A surface made largely of hydrocarbon offers a binder few directional cues, so recognition must come from shape and from whatever polar groups lie within reach. This site on alkyl hydroperoxide reductase from Betaproteobacteria posed that problem, with leucines, valines and phenylalanines spread across strands and helices. The binder was a nanobody of 116 residues. No experiment stood behind the structures or binding outcomes described here; all were computed predictions.

Target sequence: MLAASAFKGKPLLLNFWATWCPPCVEELPLIDNFFLQNKAKGWQVLALAVDQAAPVTRFLTQSPLSFSVALAGFPGVEVSKSLGNSSGALPFTVVFGSSGHVLHRKMGKLTADDLGVWVSLPV

Starting nanobody: QLQLVESGGGLVQAGGSMRLSCAASGTAFILYMGWHRQAPGKQRELVAKIDFFGTDYDDSVKGRFTISRDNTKNTVYLQMNSLKVEDTAVYYCAAFSVSGYLIGYWGQGTQVTVSS

The two are predicted to dock like this:
């Protein structure tokens, strides 16, 4: 088993969302701004869509994002639960530090204060 | 749980080419896969990785090595061209996945020997 320290790199914000989830969609611009402001410091952002390919493609065509989006489909629910999202509800956000350990979790819609605090702490 | 199996290593003359494969099996969601190498008496070092953000290479292999991924088989490949004697090493496949937290896995390694 590879130790988490071998991940040693960059902090990662992992966001679980869906096109049918209004608070998920409402927070995407906030996450996009966070990414653009912090990518030079090494922050990575990946949004996992708990959704189908067609609606996600259509959404991104109309509302492009600067960070990476991947289709997680049905397995995305189980991944989120394994990270502490016991209800499986969206949105859900997890921050992994440079060592690969979970640093922060947020069930529900992100705020600017959440992101401000997280970026100010060690990664 | 994730298991990684490398194949494709062996002996090759300098200037030659070789392709390594790494197949991942298991139920984990894979964030990225990559190749590391360890030469005798040296520390294990990243050679190349592929993830949702793109590909990245160590400077010593840029332009000579290419990493690619077949998502339908959960397999990553390392195409190694213009091989040099200093590329001699054990090559390890690595993957990071999400299962409660970020978890890293190593393969068992495959020897690549480049003769002059």
């Amino acid at each position: 088993m590879l130790a988490a320290s071998a991940f040693k790199g960059k902090p990662l914000l992992l966001n679980f969302w869906a096109t049918w989830c209004p608070p998920c969609v409402e927070e995407l611009p906030l996450i996009d701004n966070f990414f653009l402001q912090n990518k030079a410091k090494g922050w990575q952002v990946l949004a996992l869509a708990v959704d189908q390919a067609a609606p996600v493609t259509r959404f991104l065509t109309q509302s492009p994002l600067s960070f990476s989006v991947a289709l997680a489909g049905f397995p995305g629910v189980e991944v989120s639960k394994s990270l502490g999202n016991s209800s499986g509800a969206l949105p859900f956000t997890v921050v992994f530090g440079s060592s690969g350990h979970v640093l922060h979790r947020k069930m529900g819609k992100l705020t600017a204060d959440d992101l401000g605090v997280w970026v100010s702490l060690p990664v | 749980q994730l298991q990684l199996v490398e194949s494709g290593g062996g002996l090759v003359q300098a200037g030659g080419s070789m392709r390594l494969s790494c197949a991942a099996s298991g139920t984990a969601f894979i964030l990225y896969m990559g190749w590391h190498r360890q030469a005798p008496g040296k520390q294990r070092e990243l050679v190349a990785k592929i993830d949702f953000f793109g590909t990245d290479y160590d400077d010593s292999v840029k332009g000579r090595f290419t990493i690619s991924r077949d998502n339908t088989k959960n397999t990553v490949y390392l195409q190694m061209n213009s091989l040099k004697v200093e590329d001699t090493a054990v090559y390890y496949c690595a993957a990071f996945s999400v299962s409660g937290y970020l978890i890293g896995y190593w393969g068992q390694g495959t020897q690549v020997t480049v003769s002059s």

Numbering ran sequentially along each chain, without an antibody scheme. In the starting model, Phe29 of CDR1 lay against target Leu48, Ala72 and Val79, while Phe52 and Phe53 of CDR2 gathered around target Leu46. CDR3 reached from the target's N-terminal residues to its Ser82 and Leu83. Each variant was built on the best design so far, the incumbent, and its mutations were carried forward only if it ranked higher.

## Variant 1: L31G and L102W

Leu31 in CDR1 grazed target Leu12 and Leu46, and Leu102 in CDR3 rested on target Phe7 and Phe96. Relative to the incumbent, L31G with L102W weakened the predicted association. No reliable pose emerged. Either lost hydrocarbon at 31 or crowding at 102 could have been responsible.

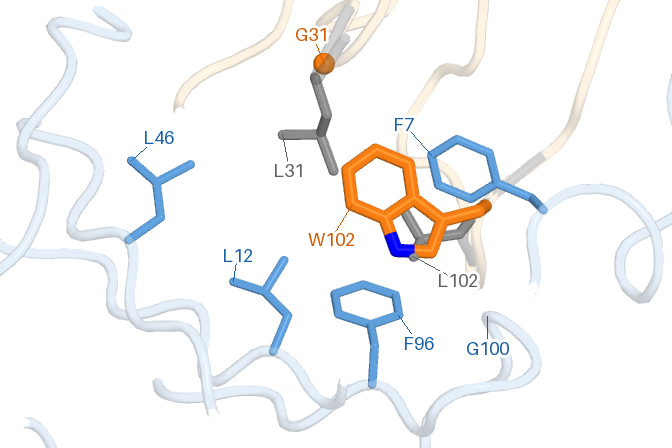
L31G and L102W are shown with old side chains gray, new ones orange, and target residues, including Phe7, Leu46 and Phe96, blue. Throughout, dashed lines are the polar contacts of just the one model drawn; some don't hold up in repeat predictions, and the text doesn't count them.

## Variant 2: F96Y and G100L

In CDR3, Phe96 contacted target Leu2, Ala6 and Phe7, and the Gly100 backbone hydrogen-bonded to target Ser82. Set against the incumbent, the variant carrying F96Y and G100L was inferior in modelled binding. It could not be placed with confidence. A hydroxyl among apolar groups and a side chain in place of glycine were both plausible costs, but they were not separated.

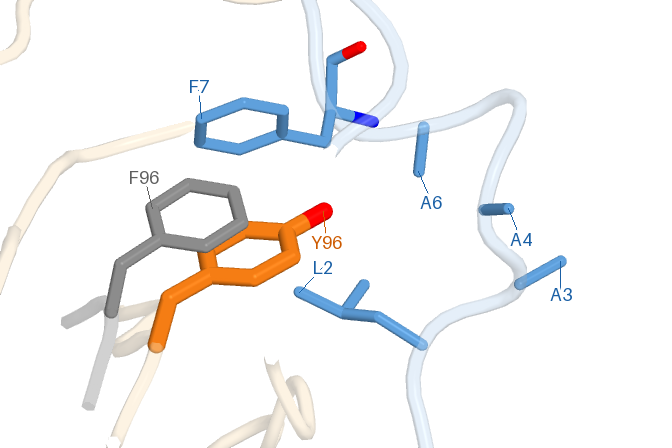
F96Y is shown beside target Leu2, Ala6 and Phe7.

## Variant 3: F29E and V98I

F29E replaced the CDR1 ring lying on target Leu48, Ala72 and Val79, while V98I enlarged a CDR3 side chain touching target Val79 and Leu83. The computed outcome against the incumbent was negative for binding, and the pose was uncertain. Stripping water from a carboxylate on an apolar patch was a likely penalty, although V98I may have contributed.

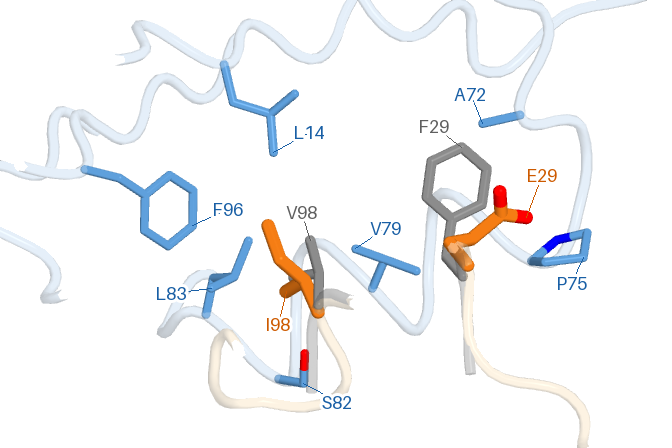
F29E and V98I are laid onto the earlier design's pose, near target Ala72, Val79 and Leu83.

## Variant 4: L31I

L31I changed only the branching of the CDR1 leucine that brushed target Leu12 and Leu46. The prediction flagged a possible loss of affinity relative to the incumbent. Branching nearer the backbone can restrict a loop, but no dependable pose was available to explain the result.

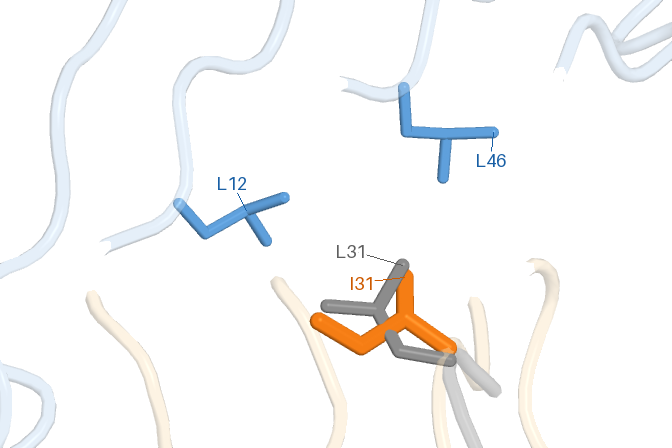
L31I is shown with target Leu12 and Leu46.

## Variant 5: F53L

Phe53 in CDR2 spread across target Leu12, Gln44, Val45, Leu46 and Ser68. With F53L swapped in, the nanobody ended up a weaker predicted binder, and the starting design remained the incumbent. The variant had no well-defined pose. Since leucine is also hydrophobic, the ring's breadth and flatness probably mattered on these strands.

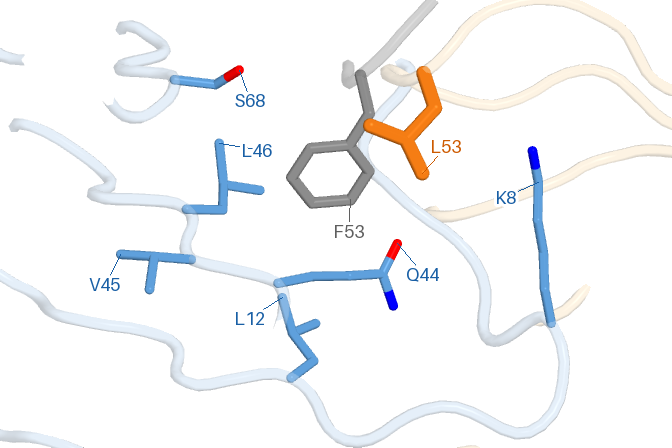
F53L is shown among target Leu12, Gln44, Val45, Leu46 and Ser68.

## Variant 6: Y32S and Y101G

Tyr32 in CDR1 had no persistent target contact, and Tyr101 in CDR3 only skimmed target Leu83, Phe96, Gly100 and Val102. Applied together, Y32S and Y101G yielded a far tighter predicted binder, which became the incumbent.

Ser32 still lacked a steady partner, Gly101 lightly touched target Leu83 and Phe96, and binder Phe29 lost its packing against target Ala72. These contacts did not explain the gain. Removing bulk may have let the loops settle, but neither mutation could be credited alone.

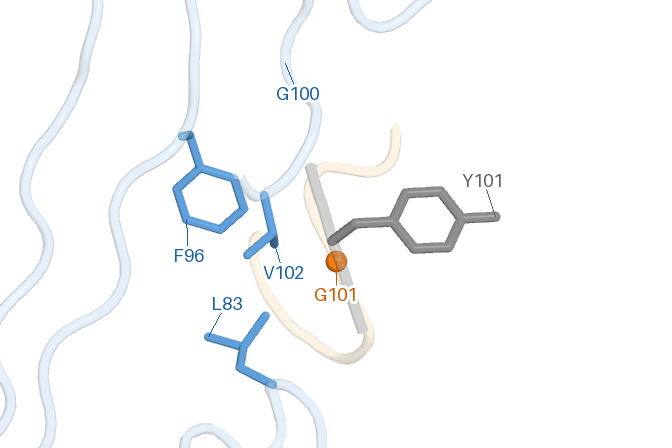
Y101G is shown near target Leu83, Phe96, Gly100 and Val102.

## Variant 7: G101L

G101L put a side chain back where the CDR3 glycine passed target Leu83 and Phe96. Relative to the incumbent, it greatly weakened the modelled association. The leucine found no lasting contact despite the hydrophobic surface nearby. Taken with the earlier tyrosine, this suggested that the position needed glycine's small size or backbone freedom.

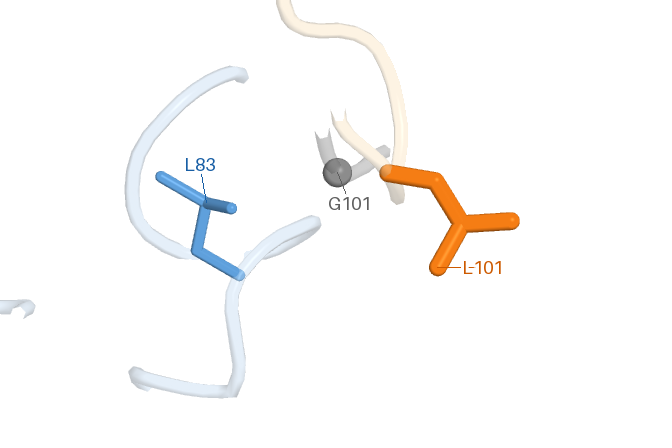
G101L is shown with target Leu83.

## Variant 8: L31D

Leu31 of CDR1 still made only glancing contact with target Leu12 and Leu46. When the L31D variant was set against the incumbent, its predicted binding was far inferior, and no trustworthy pose remained. Even this lightly engaged position seemed too apolar for a carboxylate, which would find nothing on the leucines to replace its water.

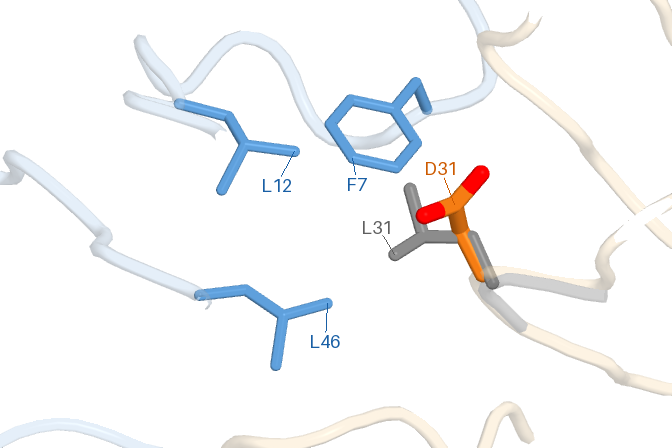
L31D is laid onto the earlier design's pose, beside target Phe7, Leu12 and Leu46.

## Variant 9: L102N

L102N placed a short amide where the CDR3 leucine nestled against target Phe7, Phe96 and Gly100. Computed against the incumbent, the outcome was strongly negative for binding. The model settled on no convincing arrangement, probably because asparagine could not reproduce leucine's hydrophobic packing against two aromatic rings.

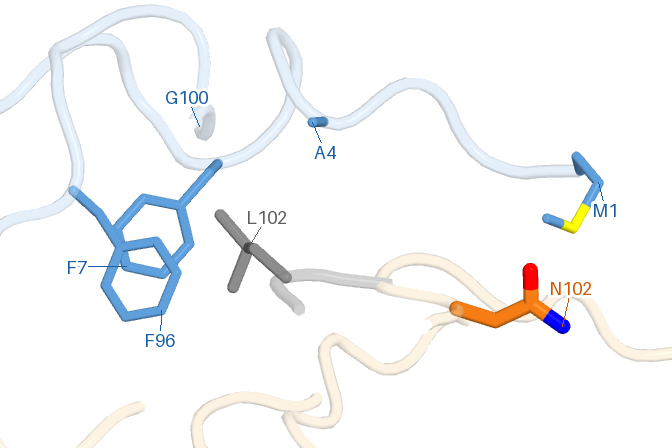
L102N is laid onto the earlier design's pose, near target Phe7, Phe96 and Gly100.

## Variant 10: L102Q

L102Q substituted a longer amide for the same leucine on target Phe7, Phe96 and Gly100. The calculation flagged a large possible loss of affinity.

Gln102 lay against target Met1 instead. Binder Phe52 and Gly100 lost their backbone hydrogen bonds to target Ser68 and Ser82, and binder Phe96 lost its packing with target Leu2. New contacts from binder Phe29 and Leu46 to target Val79 and Lys8, respectively, did not compensate. The two amides together implicated polarity more than length.

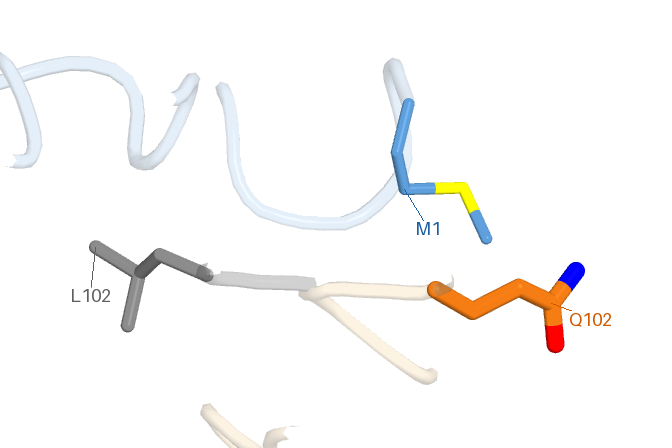
L102Q is shown with target Met1, with the old binder laid onto the new pose.

## Variant 11: L31I

L31I again replaced the CDR1 leucine that grazed target Leu12 and Leu46, now alongside Ser32 and Gly101. With this swap the nanobody ended up a stronger predicted binder and became the incumbent.

Ile31 touched the same leucines just as lightly, but binder Phe29 gained packing with target Ala72 and Val79, and binder Phe53 with target Ser68. The benefit therefore appeared indirect. Because the same mutation had ranked lower in the starting design, its effect evidently depended on the surrounding loops.

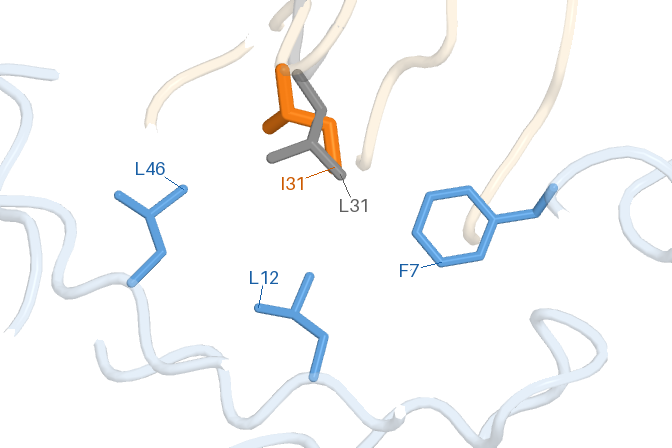
L31I is shown with target Phe7, Leu12 and Leu46.

## Variant 12: F52H and F96L

Phe52 in CDR2 covered target Leu46 and Ala70 and made a backbone hydrogen bond to target Ser68. Phe96 in CDR3 met target Leu2, Ala6 and Phe7. Together, F52H and F96L yielded a far looser binder in the model.

The pose changed, with His52 against target Ala53 and Leu71, and Leu96 retaining only target Phe7. One or both phenyl rings had probably helped fix the binder's orientation.

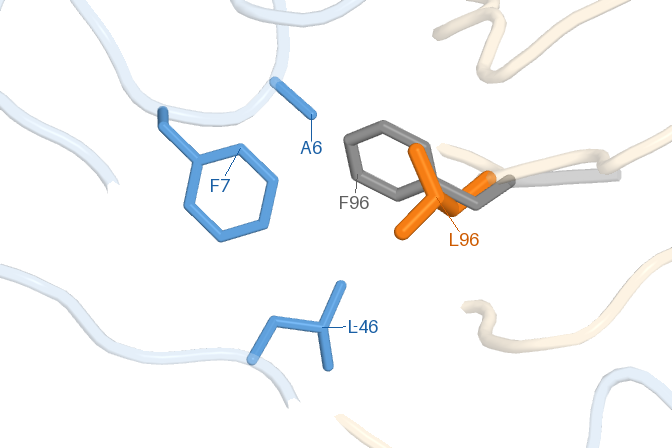
F96L is shown near target Ala6, Phe7 and Leu46, with the old binder laid onto the new pose.

## Variant 13: S99T

Ser99 in CDR3 sat at the fringe of target Val79 and Ser82. Relative to the incumbent, S99T strengthened the predicted association and was carried forward. Thr99 remained just as marginal a contact, while binder Ile31 gained packing with target Leu46, and binder Phe96 with target Ala3. The added methyl may have steadied CDR3 and so improved the fit elsewhere.

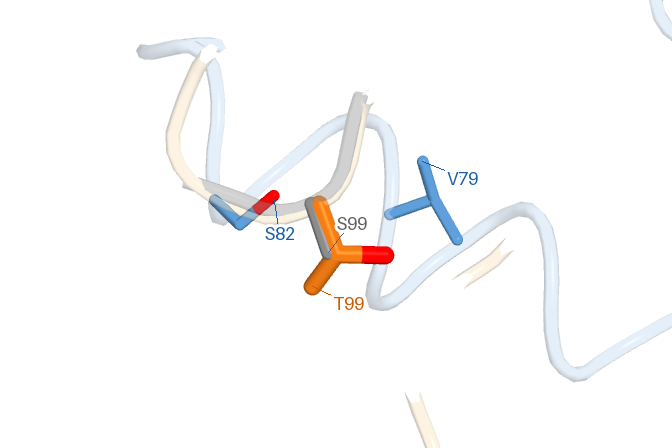
S99T is shown beside target Val79 and Ser82.

## Variant 14: I31F

Ile31 of CDR1 now rested on target Phe7 and Leu46. Set against the incumbent, the I31F variant was inferior in computed binding.

The ring kept both partners and added target Leu12. However, binder Lys49 lost its hydrogen bond to the target Phe7 backbone and its proximity to target Lys8, and binder Val98 lost its packing with target Phe96. The larger residue seemed to gain local contact by displacing other parts of the interface.

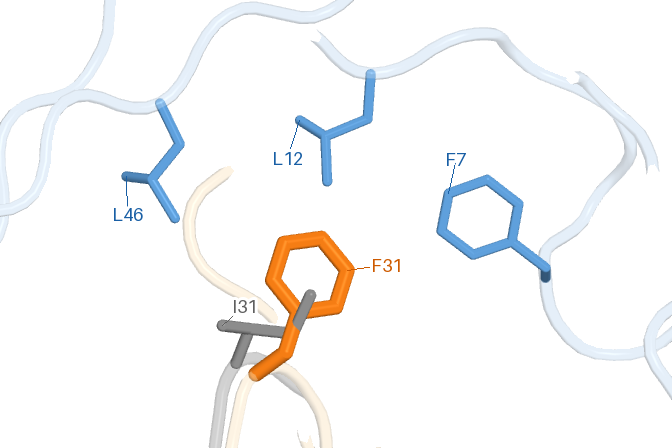
I31F is shown among target Phe7, Leu12 and Leu46.

## Variant 15: G104R

G104R introduced a long, cationic side chain where the CDR3 glycine brushed target Met1 and Leu2. The computed outcome against the incumbent was strongly negative for binding.

Arg104 only skimmed target Ala6 and Lys8. Binder Ser32 lost its packing with target Phe7, and binder Lys49 again withdrew from target Phe7 and Lys8. Bulk, positive charge near a lysine, or lost backbone freedom could each have contributed.

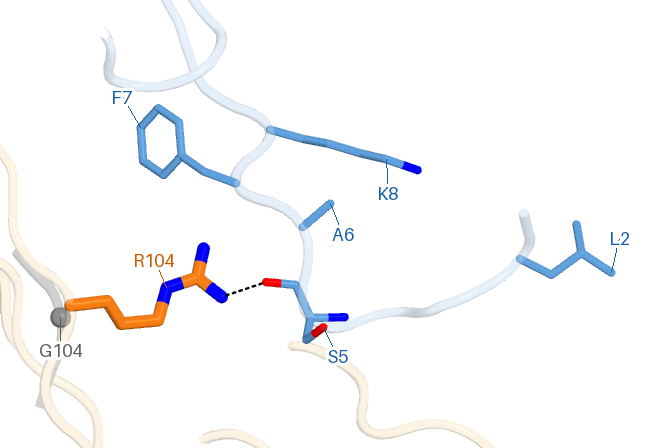
G104R is shown near target Leu2, Ala6, Phe7 and Lys8.

## Variant 16: D51E

Asp51 in CDR2 formed a salt bridge with target Lys8, and D51E lengthened it by one methylene. The prediction flagged a possible affinity loss.

The bridge disappeared, leaving Glu51 in faint contact with target Phe7 and Gln44. Binder Lys49 lost its hydrogen bond and its proximity to target Lys8, and binder Phe53 its packing with target Leu12. With charge unchanged, the carboxylate's reach was the likely cause.

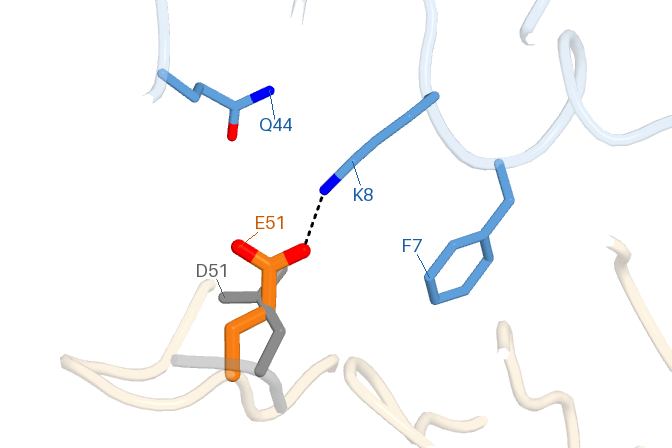
D51E is shown with target Phe7, Lys8 and Gln44.

## Variant 17: F29T

Phe29 in CDR1 spanned target Leu48, Ala72 and Val79. With F29T swapped in, the nanobody ended up a far weaker predicted binder than the incumbent. Thr29 kept only a slight touch on target Val79, and was apparently too short and polar to cover the patch.

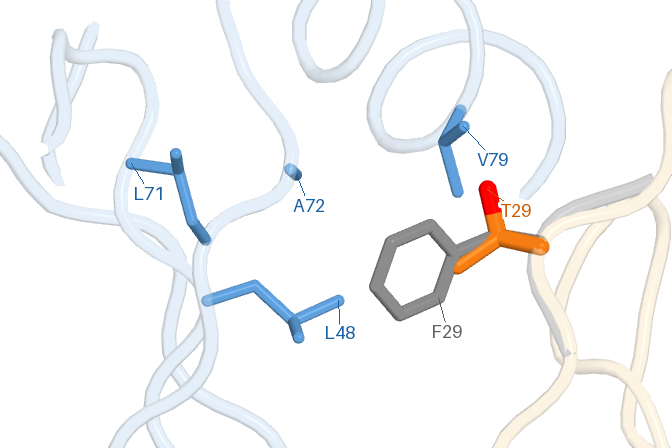
F29T is shown near target Leu48, Leu71, Ala72 and Val79.

## What the predictions favored

The best design was variant 13, which carried L31I, Y32S, S99T and Y101G. It ranked far above the start, and its interface was predicted with confidence.

Final nanobody: QLQLVESGGGLVQAGGSMRLSCAASGTAFIISMGWHRQAPGKQRELVAKIDFFGTDYDDSVKGRFTISRDNTKNTVYLQMNSLKVEDTAVYYCAAFSVTGGLIGYWGQGTQVTVSS

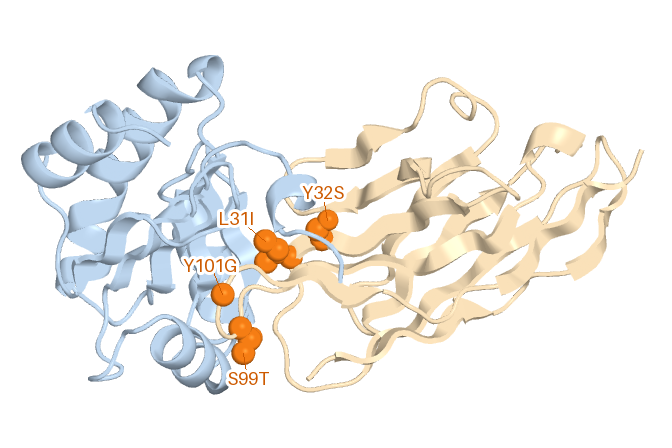
The whole final complex is shown with the target pale blue, the binder pale orange, and side chains that differ from the start as orange spheres.

The predictions favored broad hydrophobic side chains at the main contacts: Phe29 on target Leu48, Ala72 and Val79, Phe53 across the strands around target Leu46, and Leu102 against target Phe7 and Phe96. Binder Phe52 and Phe96 also appeared important, although neither was mutated alone. Binder Val98 added packing on target Leu14 and Phe96, as did framework Trp106 on target Met1 and Leu2.

A few polar interactions accompanied this packing. Aspartate at binder position 51 suited target Lys8 better than glutamate did. Binder Lys49 hydrogen-bonded to the target Phe7 backbone despite the like charge of target Lys8 nearby, and binder Phe52 and Gly100 made backbone hydrogen bonds to target Ser68 and Ser82.

Around these contacts, the models preferred threonine at 99, glycine at 101 together with serine at 32, and isoleucine at 31 once that pair was present. They disfavored smaller side chains at 29 and 53, amides at 102, a carboxylate or phenyl ring at 31, leucine at 101 and arginine at 104. The favored binder thus kept its large apolar anchors and used compact residues around them, which probably let the anchors seat together.